Client: My target is a glutaredoxin domain-containing protein from Bacillaceae: MSGKNVVVYISENNSQCKKLMNEMDKWDISYDTKNVTQNTEYMKELQDQGIYGTPATFIEDTREVILGFQKSKIKYALGINSVNFSEFGSSYYNENY

The starting design is a 90-residue minibinder: MTEEEVYRHVNFVIRKAGNKARLLSATQESEDSFRAVARLRPGLDAKEFGREHHELLTKRVPKYNFVAFVIEDPKDPSIFSVELLLQLPN

Predicted complex (target, then binder):
């Protein structure tokens, strides 16, 4: 089981899902997928929570839901402590540090 | 897409679906993110509304990927907000 229980609802032939999974793989994050194209019960699970469309990322530990491909929000929610953030340089110049 | 365009598209879909809610506002929260607020007609279910309208809105503007989260107001069950993410496939 991953250090954070991350589940991503995805659909096939969706470019935003592909982008999200590619970034998650780059970050070396363990995550499970629920493919709503292959199993309509996954679509029902999502809609029962008031969410329509994919991708949608659920982080069990914090009970957070991130809609779509929102790279910065997902990284923040995952607590990616980061060498990756330092690579951007400009994030260290924000007064919020 | 602009805040005014979102308002028009959501309103159009509400009319096509039988005027089950009154759209009160649509506000842009980030580049791709919007929040719509609406009052649901009495006796209707916000989740059923959300499912129907997401389907219609997706058909209305098919070049966008729509993801929506329907959130009921904790103080007034007839009011709900929808977080909308609209992203081009590129």
């Amino acid at each position: 089981m991953s250090g954070k229980n991350v589940v991503v609802y995805i659909s096939e032939n969706n470019s935003q899902c592909k982008k999200l999974m590619n970034e998650m793989d780059k970050w070396d994050i363990s995550y499970d997928t629920k493919n709503v194209t292959q199993n309509t019960e996954y679509m029902k699970e999502l809609q029962d929570q008031g969410i329509y469309g994919t991708p949608a990322t659920f982080i069990e530990d914090t009970r957070e839901v991130i809609l779509g491909f929102q790279k910065s929000k997902i990284k923040y929610a995952l607590g990616i402590n980061s060498v990756n953030f330092s690579e951007f340089g400009s994030s260290y110049y924000n007064e919020n540090y | 897409m602009t805040e005014e365009e979102v308002y028009r598209h959501v309103n159009f879909v509400i009319r096509k679906a039988g005027n089950k809610a009154r759209l009160l506002s649509a506000t842009q929260e980030s580049e791709d993110s919007f929040r719509a607020v609406a009052r649901l007609r009495p006796g209707l279910d916000a989740k059923e509304f959300g499912r129907e309208h997401h389907e219609l809105l997706t058909k209305r503007v098919p070049k966008y990927n729509f993801v929506a989260f329907v959130i009921e107001d904790p103080k007034d069950p007839s009011i709900f907000s929808v977080e909308l993410l609209l992203q081009l496939p590129n």

How does it sit?

Consultant: Its third strand pairs with a target loop, binder A68 and V70 making backbone hydrogen bonds to target Y52 and G50. Its second helix also covers Y52, while its fourth strand crosses target L67 to Q70. These structures and all binding effects are predictions, with no binder made or tested.

Client: What does K47→T do in the second helix?

Consultant: It is expected to reduce affinity sharply. Binder K47 rests against target D48 and hydrogen-bonds to its backbone. Threonine is probably too short to do so, though this variant cannot be placed reliably. Lysine stays.

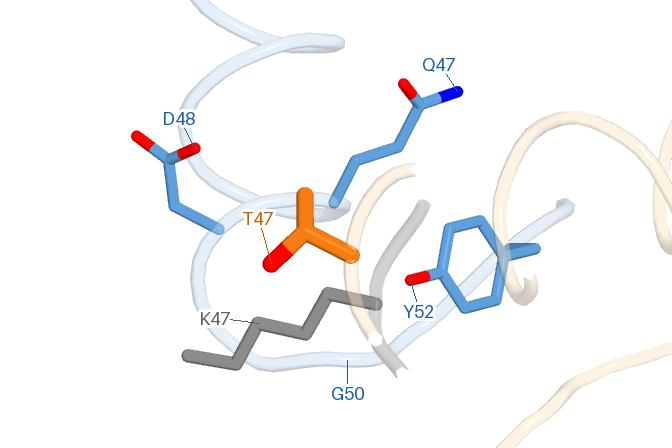
K47→T on the earlier pose near target D48 and Y52, with the old side chain gray, the new orange and target residues blue. Only one of the repeated predictions is pictured each time, with dashes for its possible hydrogen bonds; the text follows the consensus of the predictions, so the two can differ.

Client: And F69→R, on the binder's third strand?

Consultant: Binding is more likely, by the model, and this becomes the working design. Arginine keeps phenylalanine's contacts with target I51 and L67 and adds V65, plausibly because its flexible stem reaches farther across this nonpolar patch. Elsewhere, binder R35 gains a hydrogen bond to target Q70, while binder E83 loses its salt bridge to target K73.

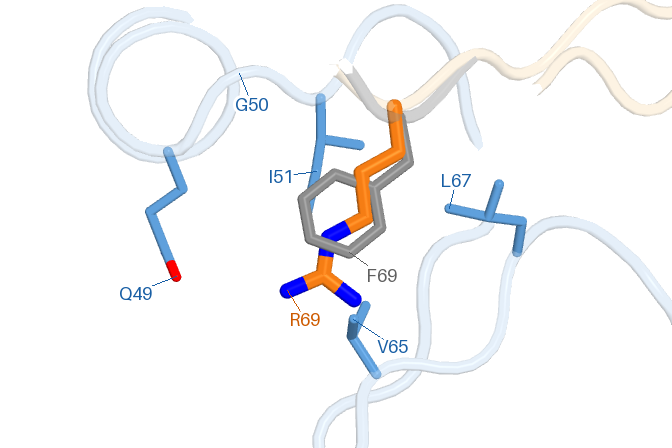
F69→R beside target I51, V65 and L67.

Client: What about N90→D at the tail?

Consultant: Predicted affinity is about the same, so asparagine stays. A hydrogen bond to target K19 becomes a salt bridge, which may add little at a mobile chain end.

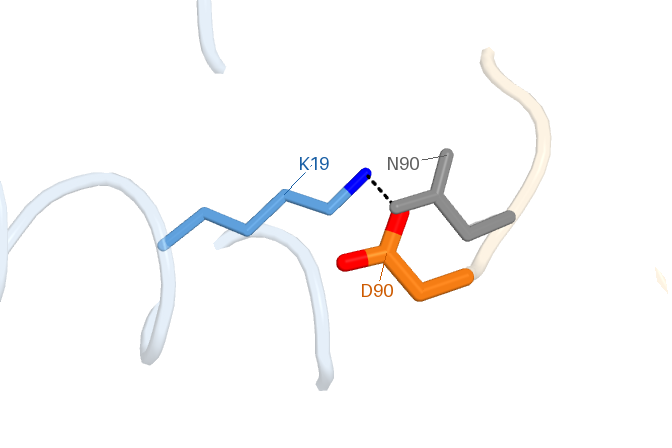
N90→D beside target K19.

Client: Suppose one step combines R69→E with Q87→R, on the fourth strand.

Consultant: The pair is far less likely to bind, by the model, and is dropped. The binder shifts, with E69 touching target I51 but losing V65 and L67. Binder R87 still bonds to the backbone of target F69 but no longer nestles against that residue. Short, charged glutamate may suit the nonpolar patch poorly, although this step cannot separate the changes.

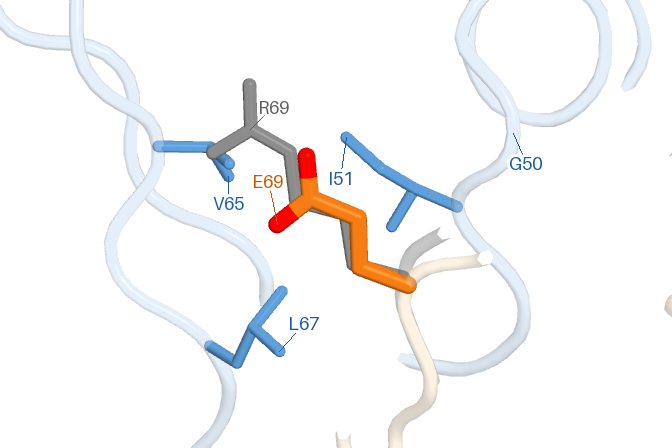
R69→E near target I51, V65 and L67.

Client: How about F66→V on the third strand, with P89→I in the tail?

Consultant: Together they are expected to enhance affinity, and both join the working design. Either residue at binder position 66 only grazes target Y52 and G53. Binder I89 brushes target S15 and Q16, lacking proline's backbone bond to target K19. These contacts do not explain the gain, and neither change can take sole credit.

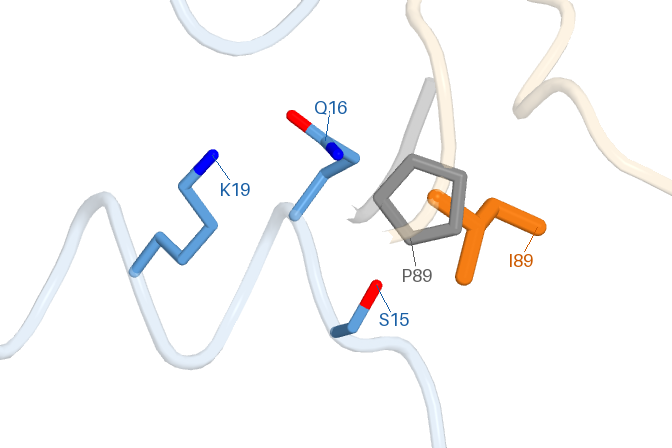
P89→I near target S15, Q16 and K19.

Client: What happens with N65→F, also on the third strand?

Consultant: The model makes binding less likely, so N65 remains. Asparagine hydrogen-bonds to target N14 and the backbone of T54. Phenylalanine lies against target N14 and Q16, but its ring can form neither bond, which probably explains the loss.

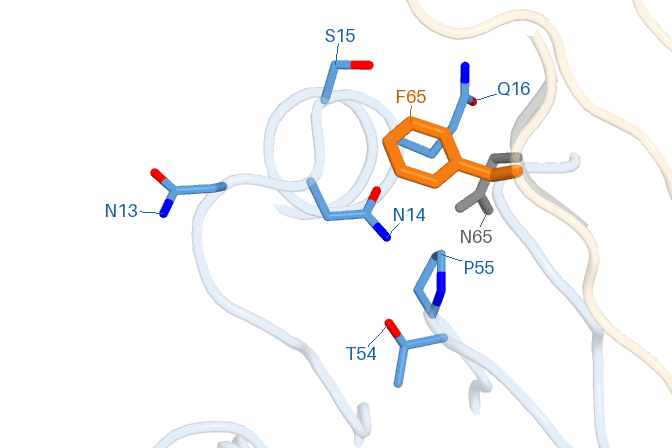
N65→F among target N14, Q16 and T54.

Client: And G50→A in the binder's second helix, together with Q87→R?

Consultant: This step is expected to reduce affinity, and neither change is kept. Alanine's methyl group settles against target Y52, but binder A68 loses its packing there. Arginine retains the backbone bond to target F69 while losing contact with G68. Either change could be responsible.

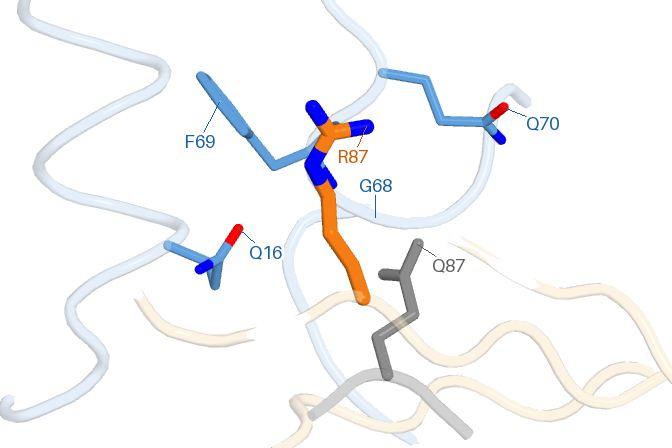
Q87→R near target Q16, G68 and F69.

Client: What does Q87→K do alone?

Consultant: It leaves the design less likely to bind, by the model, so glutamine stays. Binder Q87 fits against target G68 and F69 and bonds to the latter's backbone, whereas lysine only skims target Q16 and F69. Neighbouring binder L88 also loses its backbone bond to target Q16. A neutral amide seems to fit this site better.

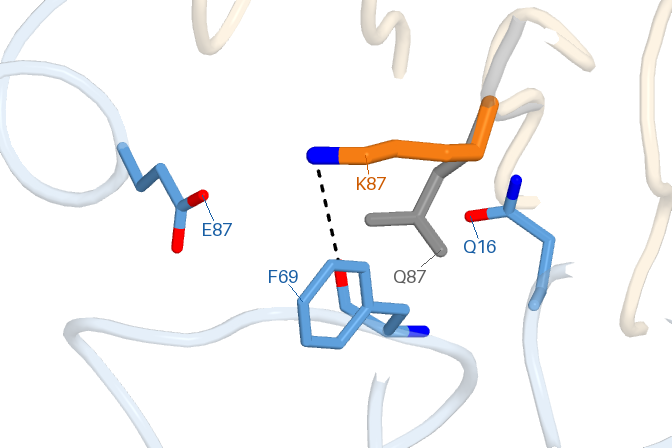
Q87→K near target Q16 and F69, with the old binder laid onto the new pose.

Client: How does R69→Q fare?

Consultant: Expected affinity holds about level, and R69 stays. Glutamine lacks arginine's hydrogen bond to the backbone of target V65, but touches I51, V65 and L67. Covering that patch may matter more than carrying a positive charge.

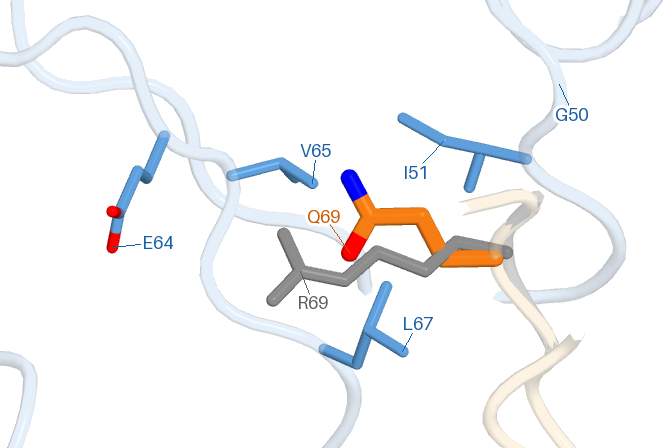
R69→Q beside target I51, V65 and L67.

Client: What about H54→I in the second helix?

Consultant: Reduced affinity is expected, so histidine is retained. It touches target Y52 and G53, while isoleucine reaches only Y52. Binder A68 also loses its packing against that tyrosine, and binder K47 trades its bond to the backbone of target D48 for a salt bridge. A flat ring may sit here more comfortably than a branched chain.

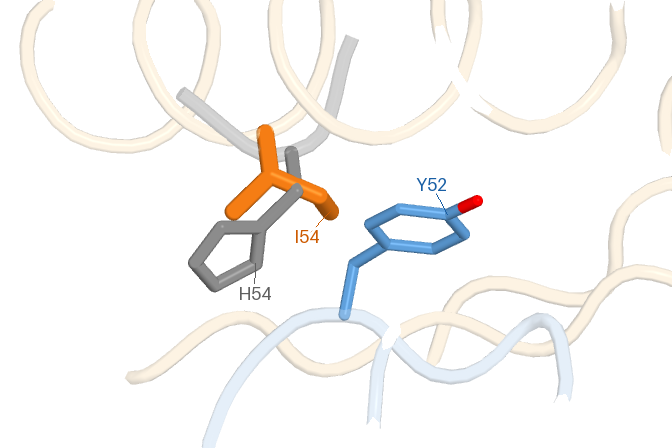
H54→I beside target Y52, with the old binder laid onto the new pose.

Client: And N65→L?

Consultant: By the model, this variant is less likely to bind, and it is set aside. Leucine still meets target Q16 but forfeits the bonds to N14 and T54. Since it is close to asparagine in size, missing polar groups look like the problem it shares with phenylalanine.

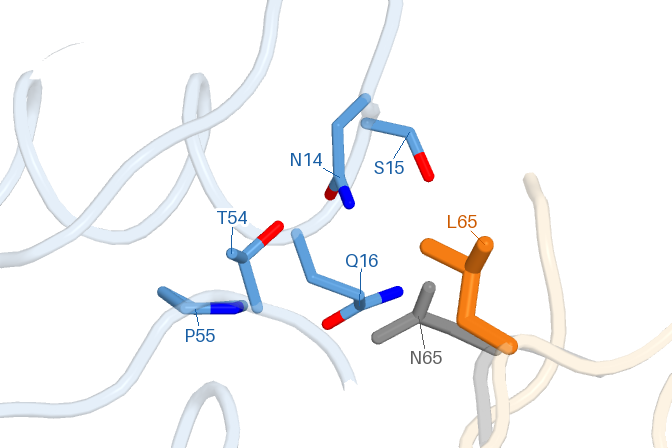
N65→L among target N14, Q16 and T54.

Client: What comes of F49→L in the second helix?

Consultant: It is expected to enhance affinity and enters the working design. Neither side chain touches the target consistently, and binder H54 and V70 each lose some packing, so the contacts offer no explanation. Leucine might help the helix settle within the binder, but that is conjecture.

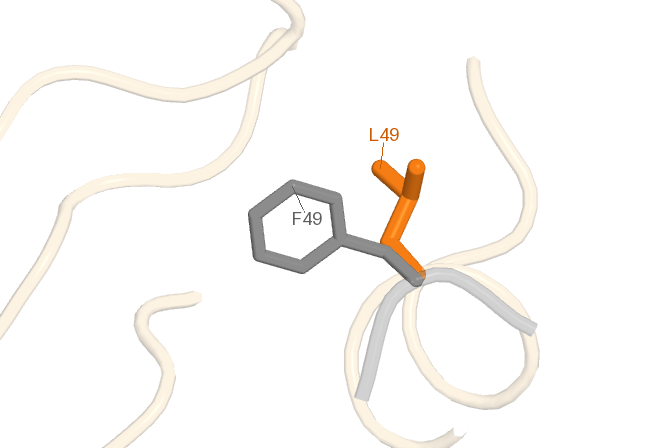
F49→L, with no target residue close enough to draw.

Client: How about E29→S on the first strand?

Consultant: Binding is about as likely as before, by the model, so E29 remains. Glutamate only brushes target Q70, and serine makes no lasting contact, so there is probably little to lose.

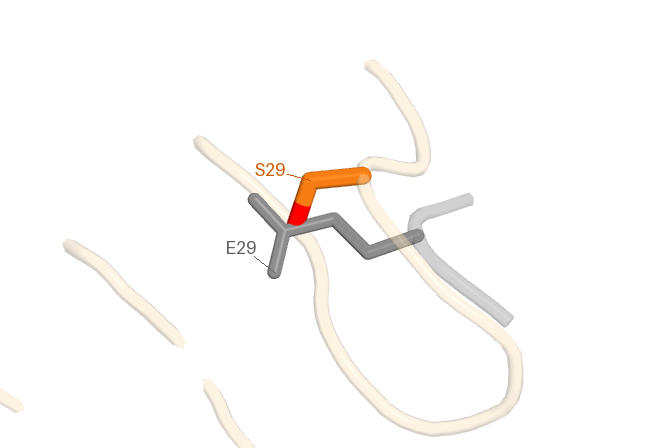
E29→S, with the old binder laid onto the new pose and no target residue close enough to draw.

Client: What does K47→E do?

Consultant: That change is expected to reduce affinity and is not kept. The binder's backbone still bonds to target Y52, but the bond to the backbone of target D48 disappears. Glutamate cannot donate that hydrogen bond, and D48 may repel it. Taken with threonine, this suggests a need for both reach and a donor.

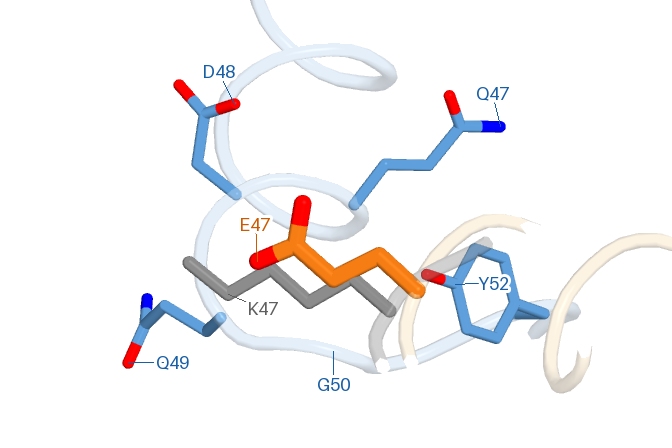
K47→E near target D48 and Y52.

Client: And next door, E48→S?

Consultant: Predicted affinity hardly moves, and E48 stays. Glutamate has only a glancing contact with target Y52 and serine has no steady one, suggesting a peripheral position.

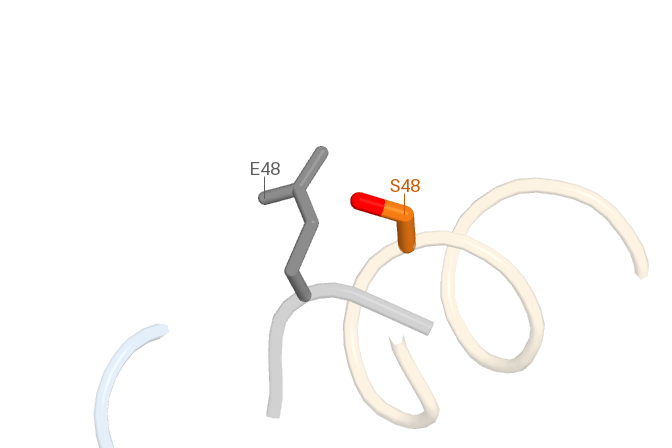
E48→S, with no target residue close enough to draw.

Client: What about E29→H with R35→Y, on the second strand?

Consultant: The model leaves the likelihood of binding essentially unchanged, so neither is adopted. Neither new residue holds a target contact. Removing binder R35 sacrifices a hydrogen bond to target Q70 but also takes a positive charge away from target K73, and those effects may cancel.

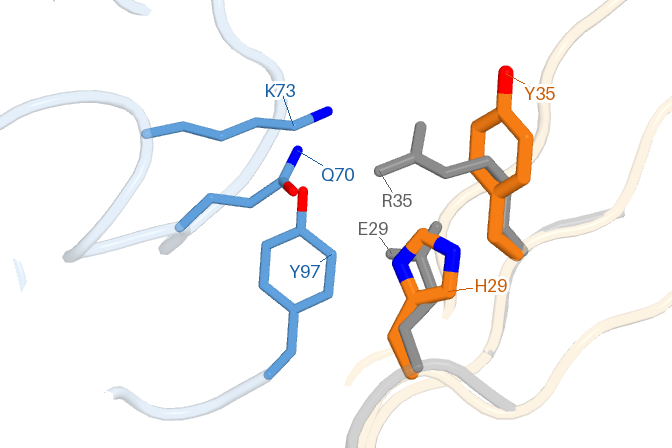
R35→Y and E29→H, with target Q70, K73 and Y97.

Client: Which design ranks best overall?

Consultant: The one carrying F49→L, F66→V, F69→R and P89→I. By the model, it is far more likely to bind than the start, and its interface is confidently predicted.

Its sequence is: MTEEEVYRHVNFVIRKAGNKARLLSATQESEDSFRAVARLRPGLDAKELGREHHELLTKRVPKYNVVARVIEDPKDPSIFSVELLLQLIN

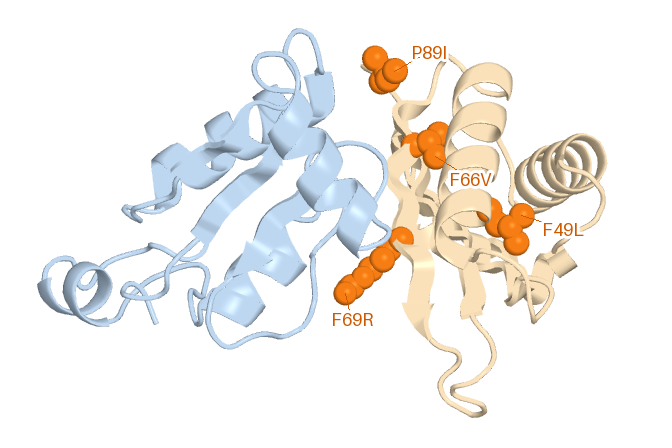
The final complex, with the target pale blue, the binder pale orange and side chains that differ from the start as orange spheres.

Client: So what does this target want from a binder?

Consultant: The predictions favor a strand that pairs with target G50 and Y52 through binder V70 and A68. Around it, binder R51 and H54 cover target Y52, while the nonpolar binder residues V67 and L85 meet target L67. Binder position 69 does best with arginine or glutamine, whose flexible stems span target I51, V65 and L67.

They also favor side chains that hydrogen-bond to the target's backbone: lysine at binder position 47 and the amides N65 and Q87. Binder L49 and the V66 and I89 pair are preferred for less clear reasons, while positions 29, 35, 48 and 90 tolerate the changes tried. For predicted affinity, avoid threonine or glutamate at 47, isoleucine at 54, nonpolar side chains at 65 and lysine at 87. Arginine at 87 and glutamate at 69 are suspect too, though both appear only in paired changes.